# Edits to a minibinder for bacterial ribonuclease H

The target was bacterial ribonuclease H.

Target sequence: MKQVDIFTDGSCLGNPGPGGWAAVLRYAGTQKELGGGFSGTTNNRMEILAVIEGLEALQEPCTVNLYTDSQYVRNAVEKKWLDSWQRNGWKTAARKPVKNKDLWLRLLPLLARHTVKFHWVRGHSGHPENELCDTIARGHASRGGLPPDTQAAG

Starting binder: QKMDEKKFDELYRFYSESSFDSADVVLEMLAEVLKGFSKEKKEEIYKEFEKRQKEAKKSAKNKKDQREAQEEIMKDLKKLIKELQ

All structures and binding outcomes here came from computational prediction, not from measurement.

## The binder's flanking helices

Step 1 was E50→R in binder helix 3, where the glutamate formed a salt bridge with target K96. After this edit, the binder showed a large loss in predicted affinity relative to the starting design, which remained the template for further edits. No reliable pose was found. Reversing the charge probably turned attraction to the lysine into repulsion.

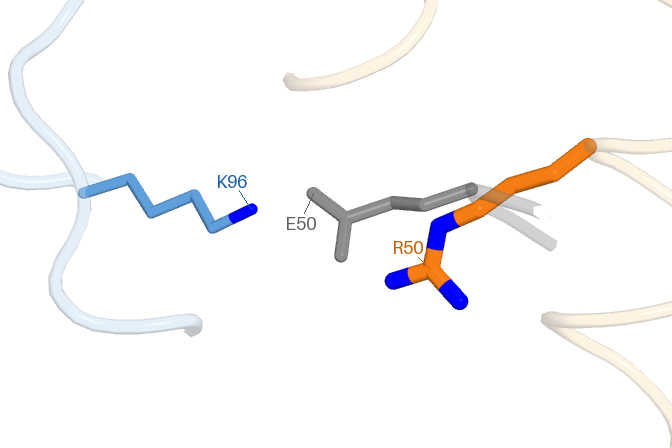
E50→R beside target K96, with the old side chain in gray, the new one in orange and the target's residue in blue. In every panel, a dashed line is a polar contact in that particular model; the text follows the consensus of the predictions, so the two can differ.

Step 2 was F14→A + Y46→H. F14 in helix 1 rested against target Q71, and Y46 in helix 3 against target A94. The pair severely compromised predicted affinity, leaving the binder's placement uncertain. Both edits shrank an aromatic side chain and may have removed useful packing, but their effects could not be separated.

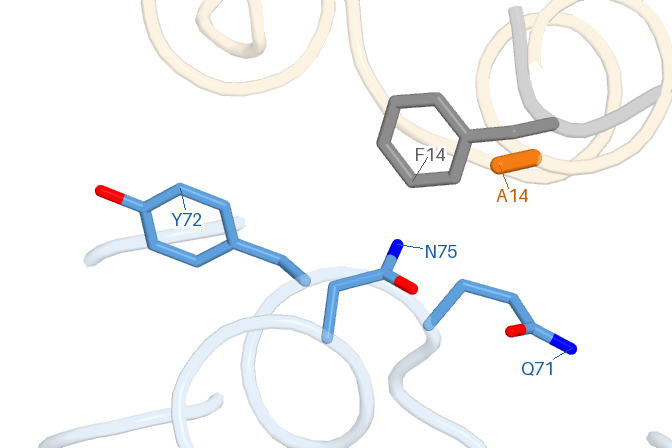
F14→A with target Q71, Y72 and N75.

Step 3, E83→K, changed a helix 4 residue with no lasting target contact. It was best regarded as a neutral edit for predicted binding and was not kept. The lysine also stayed clear of the target, which probably explained why this charge reversal was tolerated.

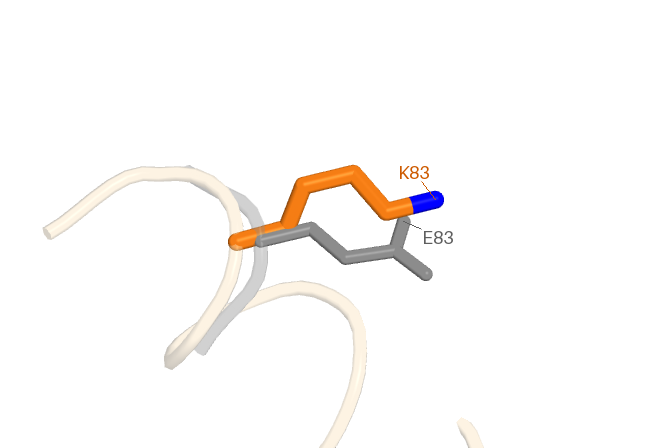
E83→K, with no target residue near enough to draw.

Step 4, E43→D, shortened a helix 3 side chain that lay off the interface. The variant's modelled grip was about as tight as before, and the template stood. Aspartate preserved the charge and formed no persistent contact either.

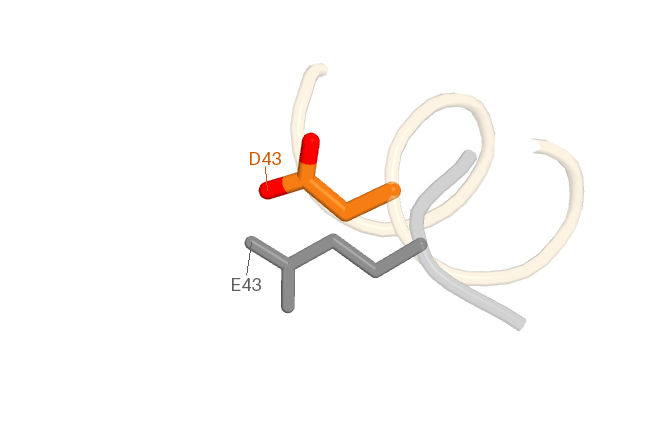
E43→D, with no target residue within drawing range.

## Helix 2 and its surroundings

Step 5 was D24→W. The aspartate lay against target Y72 and K99, hydrogen bonding to Y72 and to the K99 backbone. After the edit, predicted affinity fell far below the template's, and no dependable pose emerged. Tryptophan could not accept those hydrogen bonds and was probably too bulky for the site.

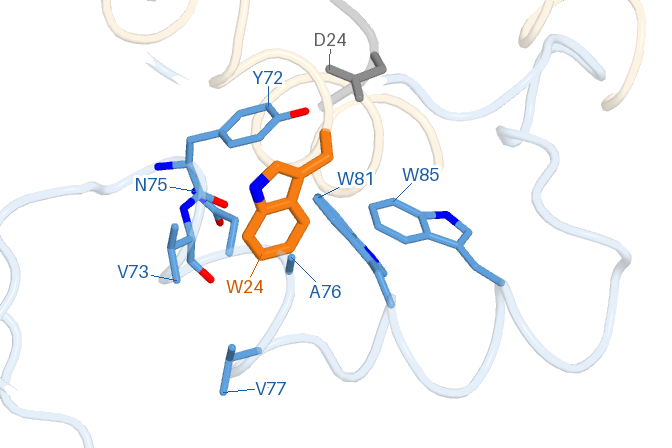
D24→W laid onto the earlier design's pose, among target residues including Y72, N75, W81 and W85.

Step 6, M29→S, replaced a methionine that pressed against target W81. The mutation sharply reduced predicted affinity, and the complex could not be modelled with confidence. A short, polar serine probably could not cover the indole ring as the long, nonpolar methionine had.

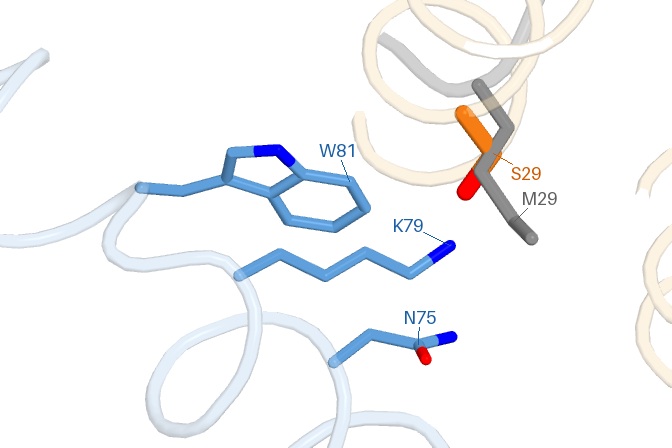
M29→S with target N75, K79 and W81.

Step 7 was E28→P. The glutamate packed against target W81, W85 and T92 and hydrogen bonded to W85 and the A93 backbone. The edit amounted to a major downgrade in predicted binding, with no credible pose. Proline lacked the glutamate's reach and carboxylate, and may also have distorted helix 2.

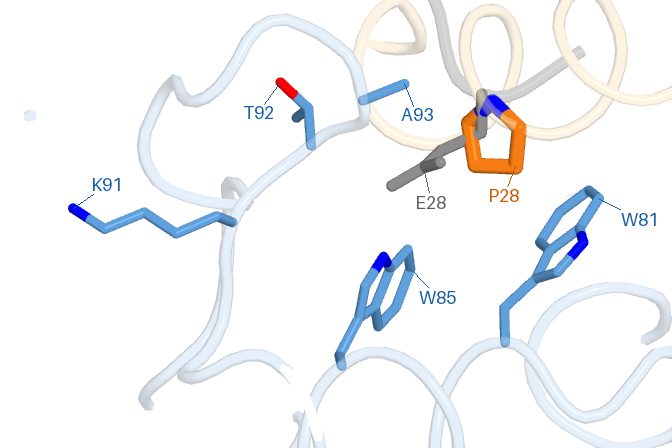
E28→P near target W81, W85, T92 and A93.

Step 8 was R13→K + L34→I, in helices 1 and 2, where neither original residue touched the target consistently. This variant's predicted grip was tighter than before, and it became the template. Neither new residue made a lasting contact, so the contacts did not explain the gain, and neither edit could be credited alone.

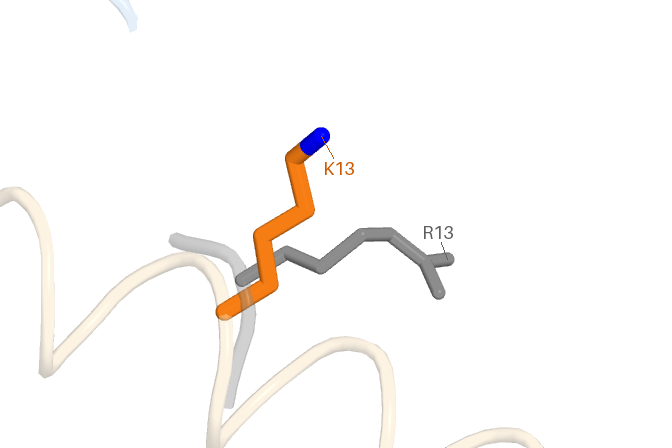
R13→K, with no target residue close enough to show.

Step 9 was L27→M + Y46→T. In the new template, both original residues rested on target A94, and Y46 also reached A93. After these edits, the binder showed a steep loss in computed affinity and had no well-defined pose. Threonine may have been too short to reach the alanines, although the flexible methionine could also have contributed.

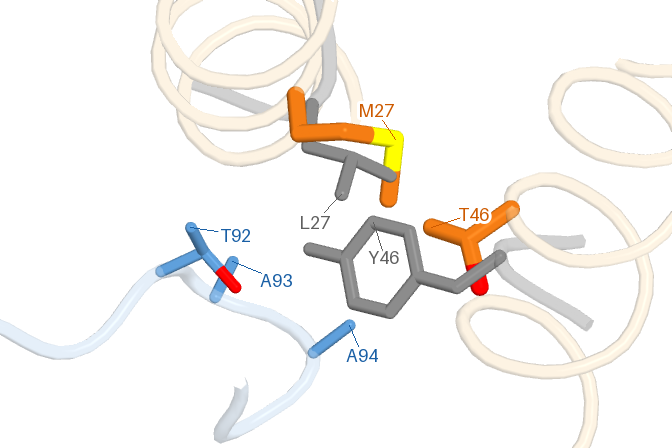
L27→M + Y46→T beside target T92, A93 and A94.

Step 10 was D24→V + E28→A. D24 still engaged target Y72 and K99, while E28 engaged W81, W85, T92 and the A93 backbone. The double mutation greatly weakened predicted affinity, and no trustworthy pose remained. Their shares of the loss were unknown, but together with steps 5 and 7 it suggested that this aromatic surface also needed hydrogen-bond acceptors.

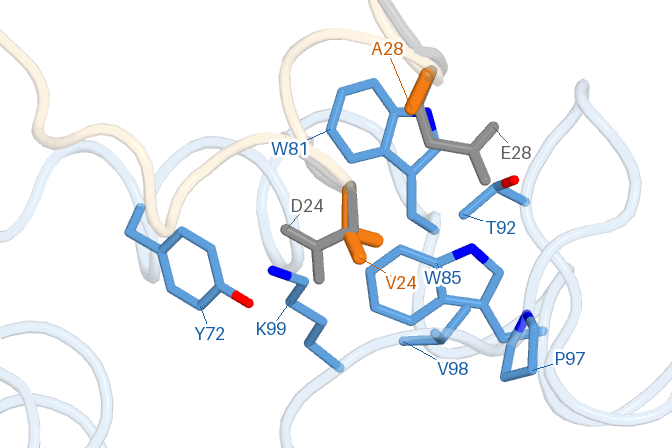
D24→V + E28→A laid onto the earlier design's pose, with target residues including Y72, W81, W85, T92 and K99.

## The loop leading into helix 2

Step 11, S19→N, replaced a serine hydrogen bonded to target N15. It counted as a downgrade to predicted binding and was dropped. The asparagine only grazed target N15, N43 and N44. Binder D21 gained a salt bridge with target K99 but lost a hydrogen bond to N44, while binder S22 and D24 stopped packing against target Y72. The larger side chain seemed to have shifted the loop.

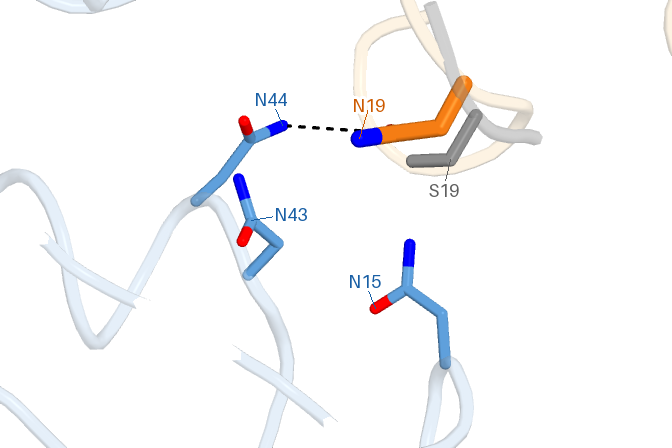
S19→N with target N15, N43 and N44.

Step 12 was S22→Y, at a serine that hydrogen bonded to target N44 and sat against Y72. The variant's predicted grip was far looser than before, and its position on the target was unresolved. A tyrosine ring probably could not fit where the small hydroxyl side chain had.

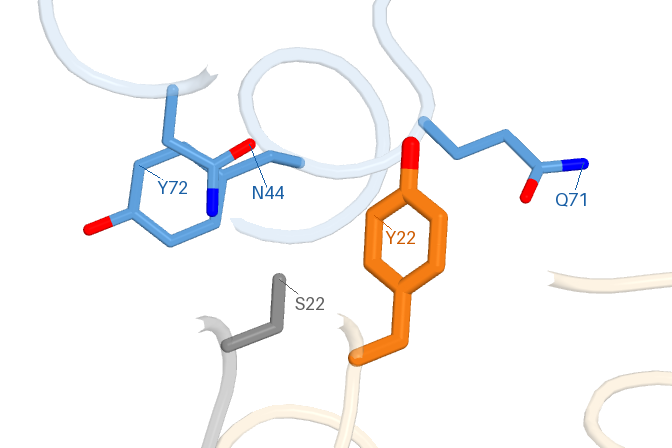
S22→Y with target N44, Q71 and Y72.

Step 13 was D21→S + L27→I. D21 hydrogen bonded to target T42 and N44 and packed against T42, while L27 contacted target A94. After the edits, predicted affinity was lower than the template's, and the pair was discarded. S21 merely brushed N44, and I27 covered both A93 and A94. Binder E50 regained its salt bridge with target K96, which the template lacked. However, the hydrogen bonds from binder S19 to target N15 and from D24 to Y72 disappeared, as did S22's packing on Y72. Losing the aspartate may have unsettled the loop, though this step did not isolate it.

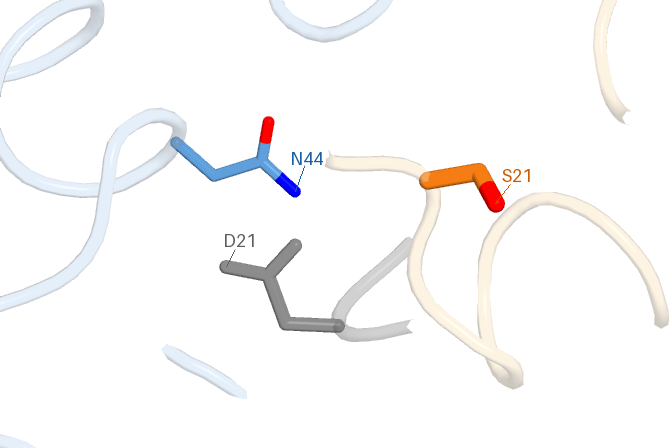
D21→S beside target N44, with the old binder laid onto the new pose.

## Nonpolar contacts and the surface of helix 3

Step 14, V25→I, enlarged a helix 2 residue nestled against target Y72, N75 and W81. The mutation boosted predicted affinity and was carried into the template. Isoleucine kept those contacts and also reached W85, suggesting that its extra carbon filled spare room among the aromatic rings.

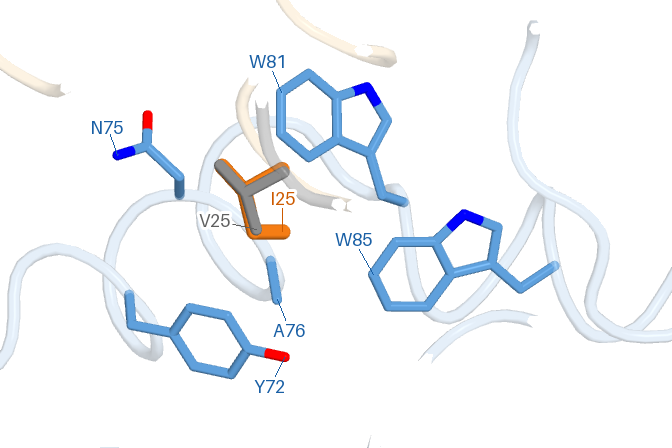
V25→I with target Y72, N75, A76, W81 and W85.

Step 15 was L27→I alone, with the leucine now lying against target T92 and A94. This was an upgrade to predicted binding, and the variant became the template. I27 packed against A93 and A94, and the salt bridge from binder E50 to target K96 returned, although binder I25 lost contact with target N75. Branching nearer the backbone may have suited the alanine loop. The result also pointed to D21→S as the liability in step 13, albeit on a different template.

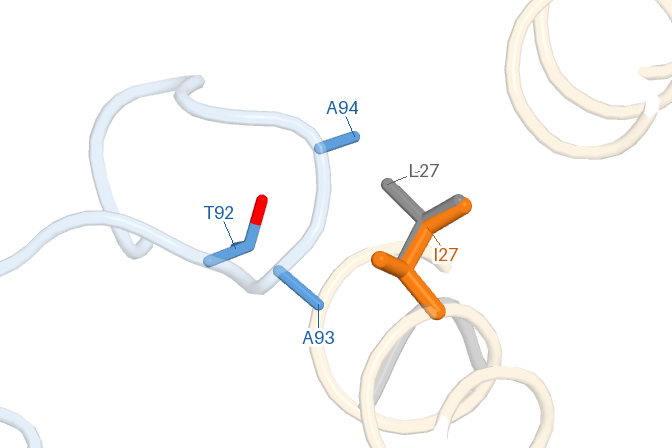
L27→I beside target T92, A93 and A94.

Step 16, Y46→V, replaced the tyrosine covering target A93 and A94. The variant's modelled grip was much looser than before, and it was set aside. Valine touched only A94. Binder E32 gained a hydrogen bond to target W81, and binder K7 no longer lay near the like charge of target K79, but neither change compensated. The ring's broad surface appeared to matter, consistent with the losses in steps 2 and 9, where this residue also shrank.

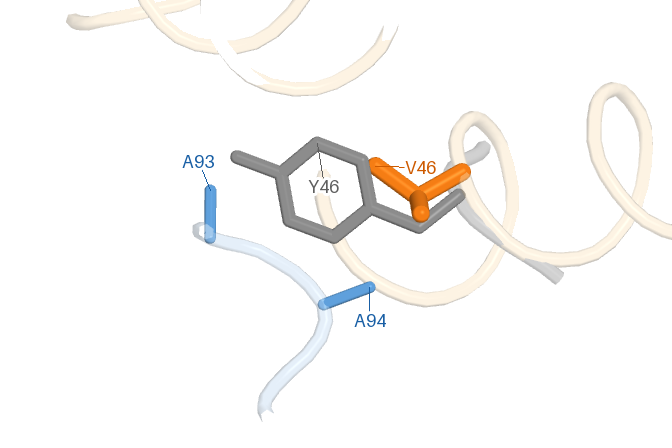
Y46→V beside target A93 and A94.

Step 17 applied E43→D to the current template, in which E43 still made no regular target contact. After the edit, predicted affinity was roughly at parity with the template, which was retained. The aspartate again stayed off the interface.

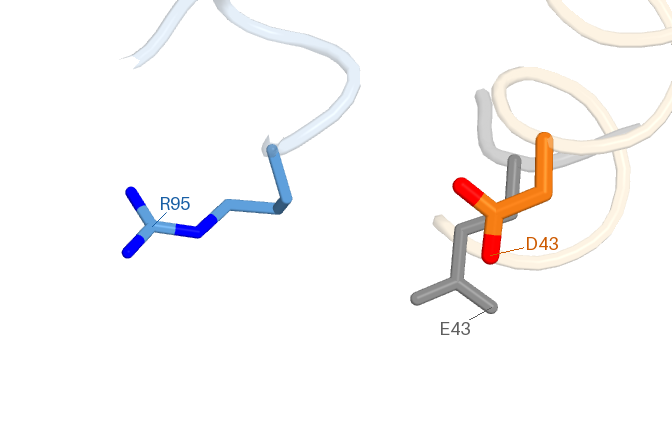
E43→D with target R95.

Step 18 was F14→L, where the phenylalanine now lay against target Q71 and Y72. The mutation compromised predicted affinity and was not adopted. Leucine contacted Q71 and N75 instead. Binder E17 gained a hydrogen bond to Q71, binder M29 met target K79, and binder K7 lost its unfavorable proximity to that lysine. Yet binder S22 no longer packed against Y72, and D24 lost its hydrogen bond to it. The aromatic ring may have helped organize the contacts around that tyrosine.

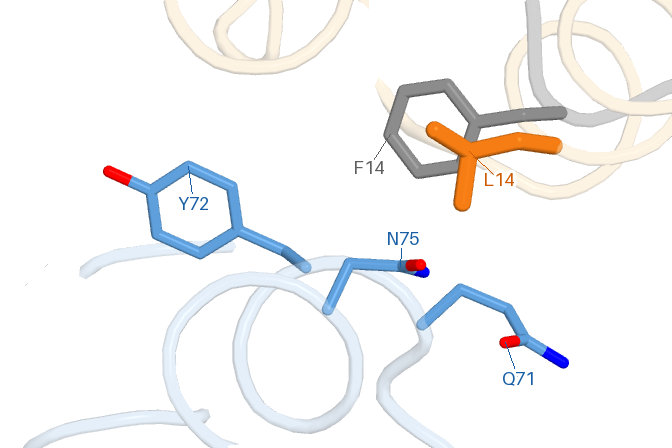
F14→L with target Q71, Y72 and N75.

Step 19, K39→Q, removed a charge from a helix 3 residue with no sustained target contact. It was essentially neutral for predicted binding, and the template was unchanged. The glutamine only skimmed target R95, probably too lightly to matter.

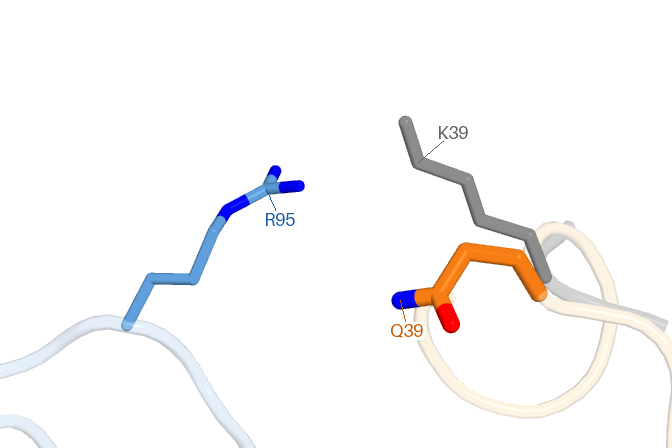
K39→Q with target R95.

## The interface as a whole

The best design came from step 15 and carried R13→K + V25→I + L27→I + L34→I. It was predicted to bind far better than the starting design, with a confidently modelled interface.

Final binder: QKMDEKKFDELYKFYSESSFDSADIVIEMLAEVIKGFSKEKKEEIYKEFEKRQKEAKKSAKNKKDQREAQEEIMKDLKKLIKELQ

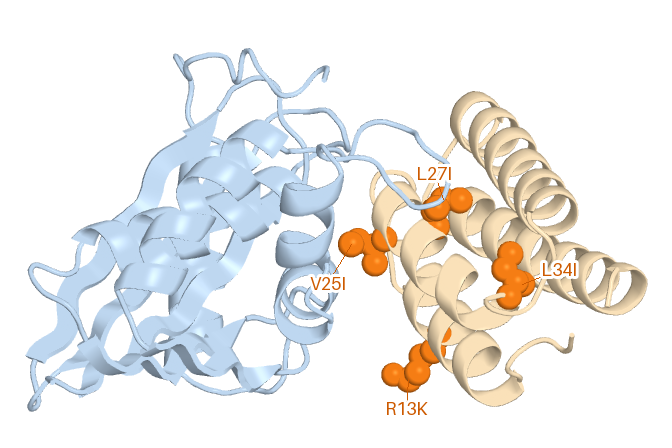
The final complex, with the target in pale blue, the binder in pale orange and the side chains changed from the start as orange spheres.

The predictions favored close nonpolar packing on the target's aromatic surface, with binder I25 against Y72, W81 and W85, and binder M29 against W81. Binder I27 and Y46 covered target A93 and A94, while binder F14 met target Q71 and Y72. Smaller replacements at binder positions 14, 29 and 46 fared worse.

The models also favored specific polar partners: binder D24 for target Y72 and the K99 backbone, and binder E28 for the tryptophans and the A93 backbone. The binder loop was best served by the short side chains of S19, D21 and S22, which hydrogen bonded to target N15, T42 and N44. Binder E50 paired with target K96, and E10 and E32 with target K79, though the last two were never varied. Binder K7, K13 and K57 remained near the like charges of target K79, R122 and K99, at an unknown cost.

The predictions argued against a positive charge at binder position 50, proline at 28, larger residues at 19, 22 or 24, and removal of the loop aspartate. The edits tried at binder positions 39, 43 and 83 made little predicted difference.